Side-chain changes in a minibinder against eukaryotic translation initiation factor 5

The target, from eukaryotic translation initiation factor 5: MSVNVNRSVSDQFYRYKMPRLIAKVEGKGNGIKTVIVNMVDVAKALNRPPTYPTKFFGCELGAQTQFDTKNDRYIVNGSHEANKLQDMLDGFIKKFVLGY

The starting minibinder: SFEALLRANARALPAIAFMILDRYRRWKARGGEGDDEAIRAMSDEDIAVLEELIDIFAAARKDPSAYDRLSPAQRRMILKMLAYARRRQ

Co-folded model of the target and the binder:
Amino acid sequence: MSVNVNRSVSDQFYRYKMPRLIAKVEGKGNGIKTVIVNMVDVAKALNRPPTYPTKFFGCELGAQTQFDTKNDRYIVNGSHEANKLQDMLDGFIKKFVLGY
Amino acid sequence: SFEALLRANARALPAIAFMILDRYRRWKARGGEGDDEAIRAMSDEDIAVLEELIDIFAAARKDPSAYDRLSPAQRRMILKMLAYARRRQ
Repeated sequence: MSVNVNRSVSDQFYRYKMPRLIAKVEGKGNGIKTVIVNMVDVAKALNRPPTYPTKFFGCELGAQTQFDTKNDRYIVNGSHEANKLQDMLDGFIKKFVLGY
Repeated sequence: SFEALLRANARALPAIAFMILDRYRRWKARGGEGDDEAIRAMSDEDIAVLEELIDIFAAARKDPSAYDRLSPAQRRMILKMLAYARRRQ
């Protein structure tokens, strides 16, 4: 298979029709956490279990992760901005989805 | 030494783990056809160890002493992971 890789993350996103991450910060103080509310939809576009990108975020941030799969809640402890998580996800796509 | 190898590669280990997990999952989904010898040699027990390591890698980001309690199987898996990554370079 020849590698015809588009280096633009935006083009890759459109090619796979993946929605951007939506993250909501919940809680206060030491109980603060970030819920990735559309992780199931993002992971579906990646053809991966939603736990894989969530644990990847945990490894990159040094943060505990939690999964409530019954309620589709995918959680990274701490306060994290959606655009930062999106940048990390783009790196995940480059390395593991596109094979670089 | 093993400890020096860990320090040199610590930032790369999670990415290698996810690469192996992803290829193994897809290989199994294809009914066990294709992929390279290293993936085909993985067992379900090997994957369970790898999943344990992912949690350890996350903990080690804030507290490197998480590496002090690695089991012999976990140490062997790290060596397998690094060998796998080297072959793909």

The site on the target was mostly helical. Its Y52, F56, C59, F92 and F96 formed a largely nonpolar surface, with K55 alongside. One flanking loop carried N47, R48 and P49, and another carried G62, A63 and Q64. The binder lay across this site with its first and third helices. Every structure and outcome described here came from computational prediction, and none was measured.

The first design combined P14D in helix 1 with F57V in helix 3, and was predicted to be a far weaker binder than the start. Binder P14 had rested against target C59, which binder F57 only grazed. The variant could not be placed reliably on the target. A charge beside that nonpolar surface may have been costly, though the two changes were not separated.

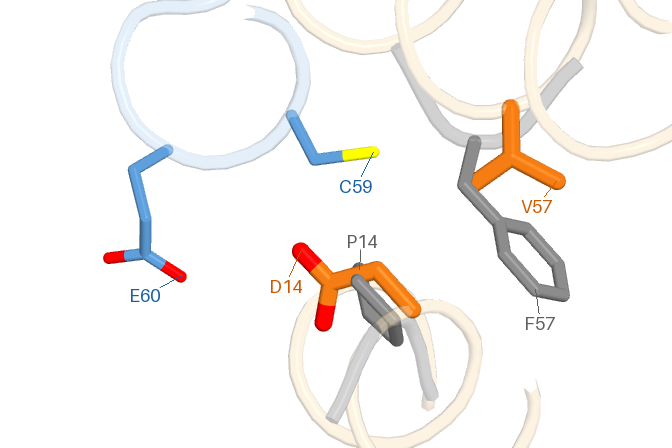
P14D and F57V near target C59 and E60, with old side chains in gray, new ones in orange and target residues in blue. Here and below, any dashes link polar atoms that lie close in one sampled model; the text follows the consensus of the predictions, so the two can differ.

The predicted effect of D55Q with A58I, both in helix 3, was detrimental. Binder D55 had formed a salt bridge with target K55, and binder A58 had sat against target C59. No dependable binding position emerged, so lost charge pairing and crowding by the branched isoleucine were only possible explanations.

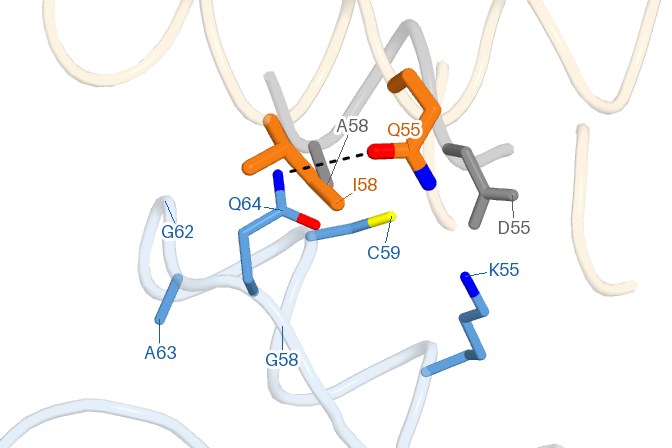
D55Q and A58I beside target K55, G58, C59 and Q64.

M19K, in helix 1, gave a computed gain in affinity and became the current lead. Like the methionine, the lysine lay against target F96, while binder R61 lost its hydrogen bond to the backbone of target C59. Lysine can cover a ring with its carbon chain and leave its charge in water, but the contacts did not explain the gain.

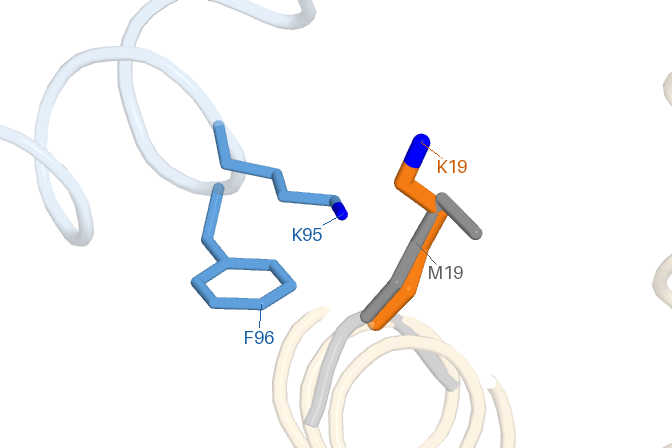
M19K beside target K95 and F96.

Adding A12S in helix 1 was expected to leave binding about the same. Neither alanine nor serine made a lasting contact with the target, so the new hydroxyl apparently had little to offer, and the change was not kept.

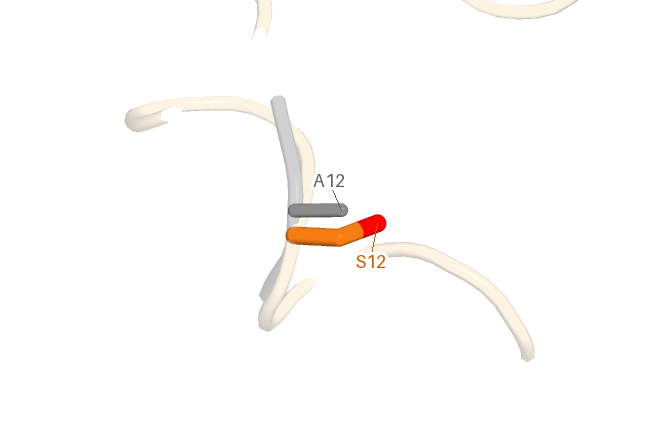
A12S, with no target residue close enough to draw.

With D22W and K62H, the modelled binder held the target far less firmly than the current lead did. In helix 1, binder D22 had formed a salt bridge with target R48. Tryptophan instead touched target L46, R48, F92 and V97 and made a backbone hydrogen bond with R48, while binder F18 lost contact with target F96. In helix 3, the histidine stayed against target G62 and bonded to its backbone, and binder R61 regained its bond to target C59. The added contacts apparently could not make up for those lost.

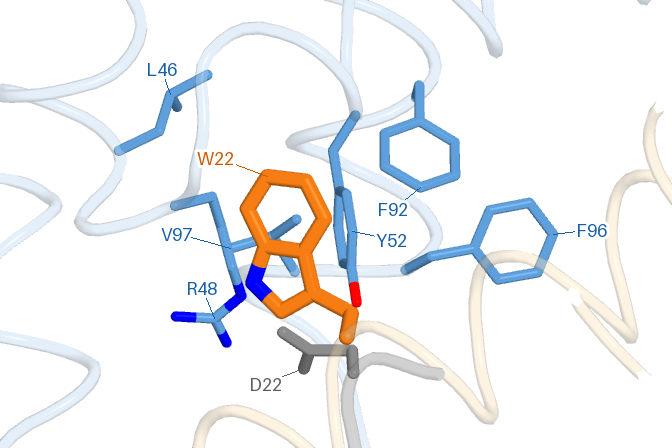
D22W among target L46, R48, F92, F96 and V97.

The design with F18V and R25E, set against the current lead, was a far weaker binder in the prediction. From helix 1, binder F18 had touched target Y52, K55, F56 and F96. Binder R25 had bonded to the backbone of target N47 and lain against target R48, P49 and Y52. The variant's placement was uncertain. Glutamate might seem a natural partner for target R48, but any attraction was presumably outweighed by shortening two well-connected side chains.

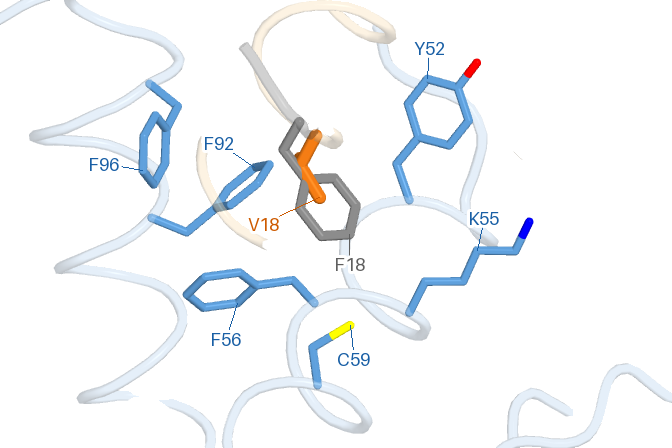
F18V facing target Y52, K55, F56 and F96.

The computed effect of D22F with D55Q was strongly detrimental. The two binder aspartates had paired with target R48 and K55, respectively, and no trustworthy complex was predicted without them. Removing an acid from each contacting helix plausibly left both positive target residues poorly matched.

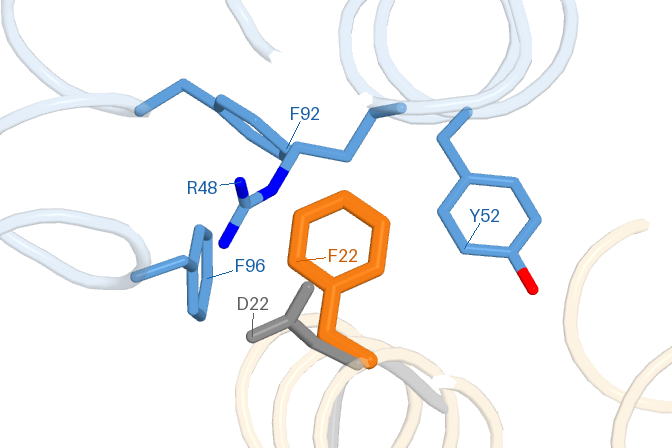
D22F, laid onto the earlier design's pose, near target R48, Y52, F92 and F96.

E51D with E52R, in helix 3, brought a predicted gain in affinity, and both joined M19K in the current lead. Neither glutamate had made steady contact with the target. The shorter binder D51 now lay against target K55 and formed a salt bridge with it, while binder R52 found no lasting partner there. The new bridge was a plausible cause, although this design alone could not divide the credit.

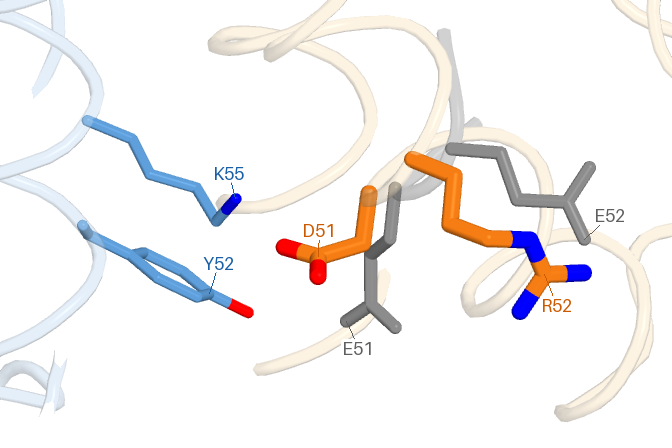
E51D and E52R near target Y52 and K55.

If F18L were made, the prediction indicated, binding would probably be compromised. In the current lead, this helix 1 phenylalanine touched target K55, F56, C59 and F96. Leucine kept F56 and F96 and picked up Y52, but lost K55 and C59. Nearby, binder D22 came against target Y52, and the charges of binder R25 and target R48 moved apart. The broad, flat ring seemed to fill the site better than a smaller nonpolar group.

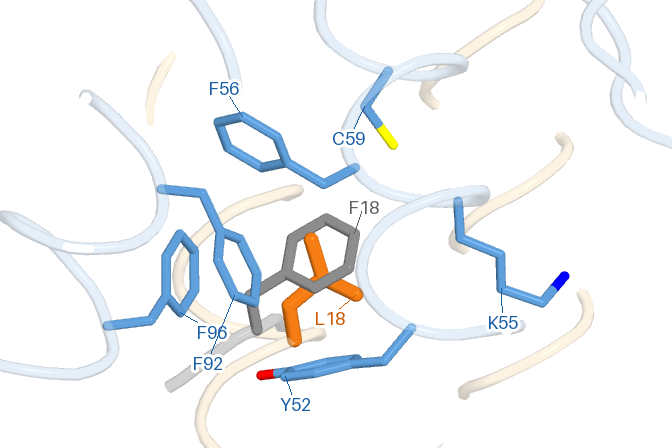
F18L among target Y52, K55, F56, C59 and F96.

With R25L in helix 1 and R61M in helix 3, the binder was predicted to hold the target far less firmly. The arginines had hydrogen-bonded to the target backbone at N47 and E60, respectively. Leucine kept only the contact with target Y52, methionine only that with target G62, and the binder shifted on the site. Neither new side chain can donate a hydrogen bond, which suggested that those bonds had helped fix the two ends of the interface.

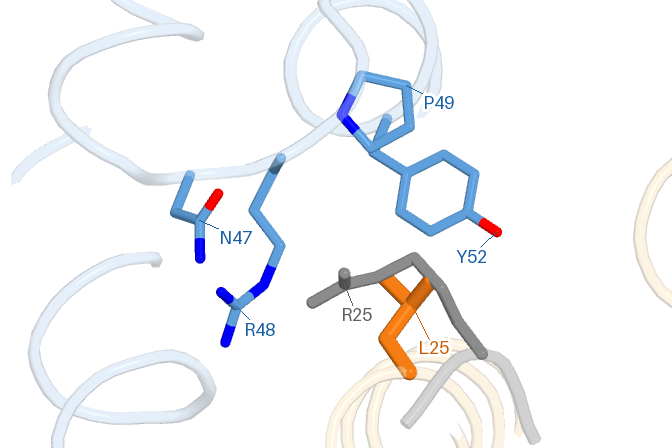
R25L beside target N47, R48, P49 and Y52.

The D51T design, set against the current lead, was a weaker binder in the model. The helix 3 aspartate had been salt-bridged to target K55, whereas the neutral threonine only brushed it. This single change supported the idea that binder D51 contributed through its charge.

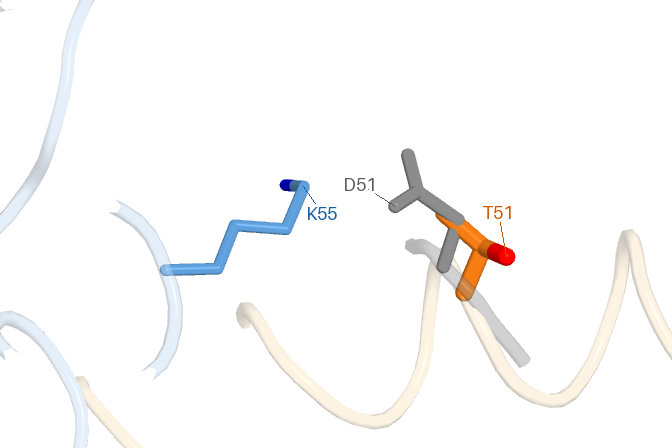
D51T beside target K55.

The computed effect of A15V with F18W, both in helix 1, was severely detrimental. Binder A15 had only skimmed target F96, while binder F18 had nestled among target K55, F56, C59 and F96. The prediction did not settle on a bound position. Enlarging two side chains a helical turn apart may have overfilled the site, though either change could have been responsible.

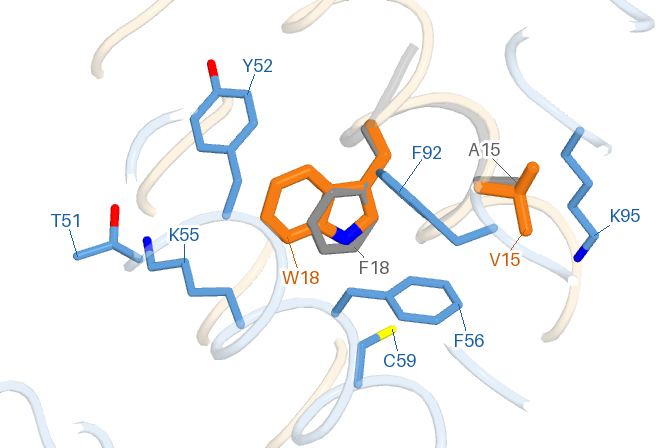
A15V and F18W facing target Y52, K55, F56, C59 and F92.

R25H with M42I gave a predicted gain in affinity, and both were carried into the current lead. In helix 1, histidine preserved the hydrogen bond to the backbone of target N47 and the contacts with target R48, P49 and Y52. Being mostly neutral, it probably eased the repulsion between binder R25 and target R48. Binder position 42, in a loop, had no lasting target contact before or after, but an indirect contribution could not be excluded.

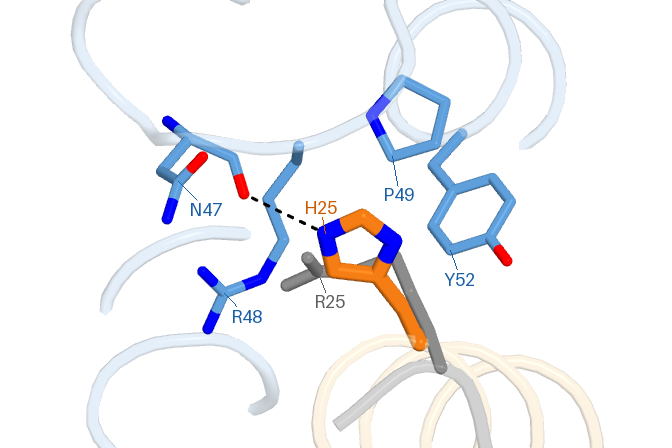
R25H against target N47, R48, P49 and Y52.

A58L with K62A, in helix 3, was expected to compromise binding badly. Binder A58 had fitted against target G58 and C59, and binder K62 against target G62. The variant found no convincing position. As with the earlier isoleucine, leucine may have been too bulky where the helices approached closely, though neither enlargement was tested alone.

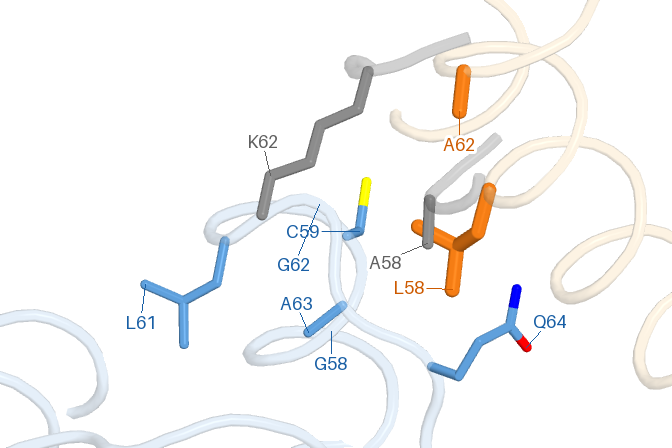
A58L and K62A beside target G58, C59, G62 and Q64.

With F57L in helix 3, the modelled binder held the target less firmly. Phenylalanine had just reached target C59, whereas leucine made no lasting contact, and binder D55 lost a backbone hydrogen bond with target Q64. Given how little the ring touched the target, it may have mattered mainly by holding its binder neighbors in place.

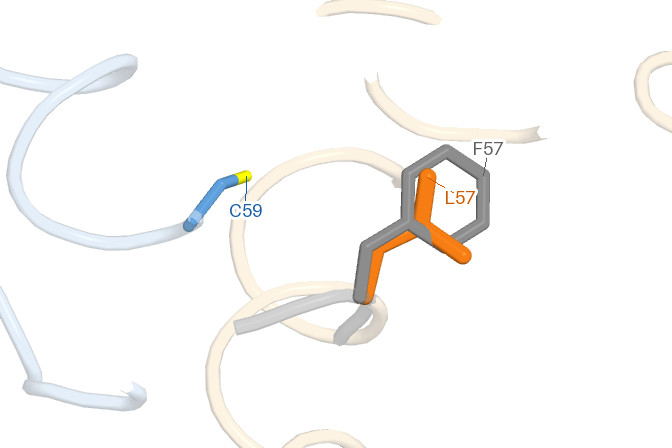
F57L near target C59.

The design with L21M and R61A, set against the current lead, was predicted to be a far weaker binder. In helix 1, methionine kept leucine's contact with target Y52 and added a backbone hydrogen bond with it. In helix 3, binder R61 had bonded to the backbone of target C59 and E60 and lain against G62, but alanine merely grazed C59 and G62. Losing those bonds seemed the likelier cause, consistent with the earlier design containing R61M, although the arginine was never replaced alone.

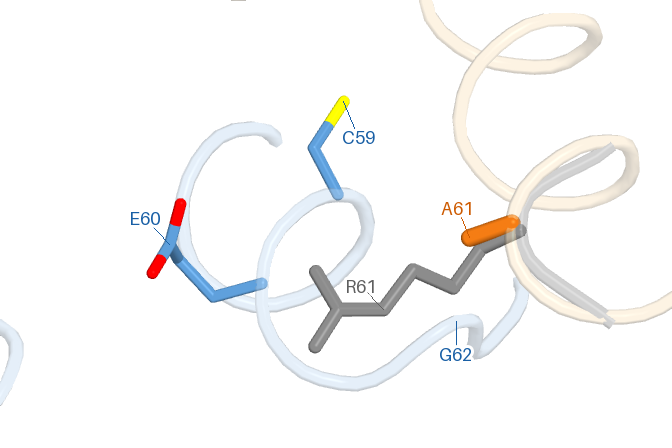
R61A beside target C59, E60 and G62.

The best design overall carried M19K, R25H, M42I, E51D and E52R. It was predicted to bind far better than the start, and its interface was modelled with confidence.

Its sequence: SFEALLRANARALPAIAFKILDRYHRWKARGGEGDDEAIRAISDEDIAVLDRLIDIFAAARKDPSAYDRLSPAQRRMILKMLAYARRRQ

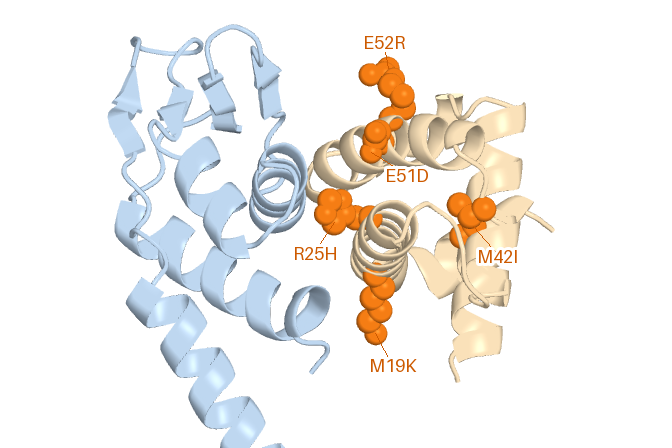
The whole final complex, with the target in pale blue, the binder in pale orange and the side chains that differ from the start as orange spheres.

The predictions favored a closely fitted nonpolar center. Binder F18 lay against target K55, F56, C59 and F96, and designs with a smaller or larger side chain there fared worse. Around it, binder P14, A15, K19 and L21 covered target C59, F96 and Y52, with lysine preferred to methionine at position 19. Phenylalanine was preferred to leucine at binder position 57, and position 58 seemed to need something as small as alanine.

At the rim, the predictions favored acids facing the target's positive residues, with binder D22 at target R48 and binder D51 and D55 at target K55. In the best design, D22 and D55 formed salt bridges, while D51 met target K55 through close contact and a backbone hydrogen bond. Hydrogen-bond donors for the target backbone were also favored, with the mostly neutral binder H25 at target N47 and the long binder R61 at target C59 and E60. Although much of the evidence came from paired changes, the predictions argued against removing these acids or donors, putting an acid at binder position 14, or adding bulk at binder positions 15, 18, 22 and 58.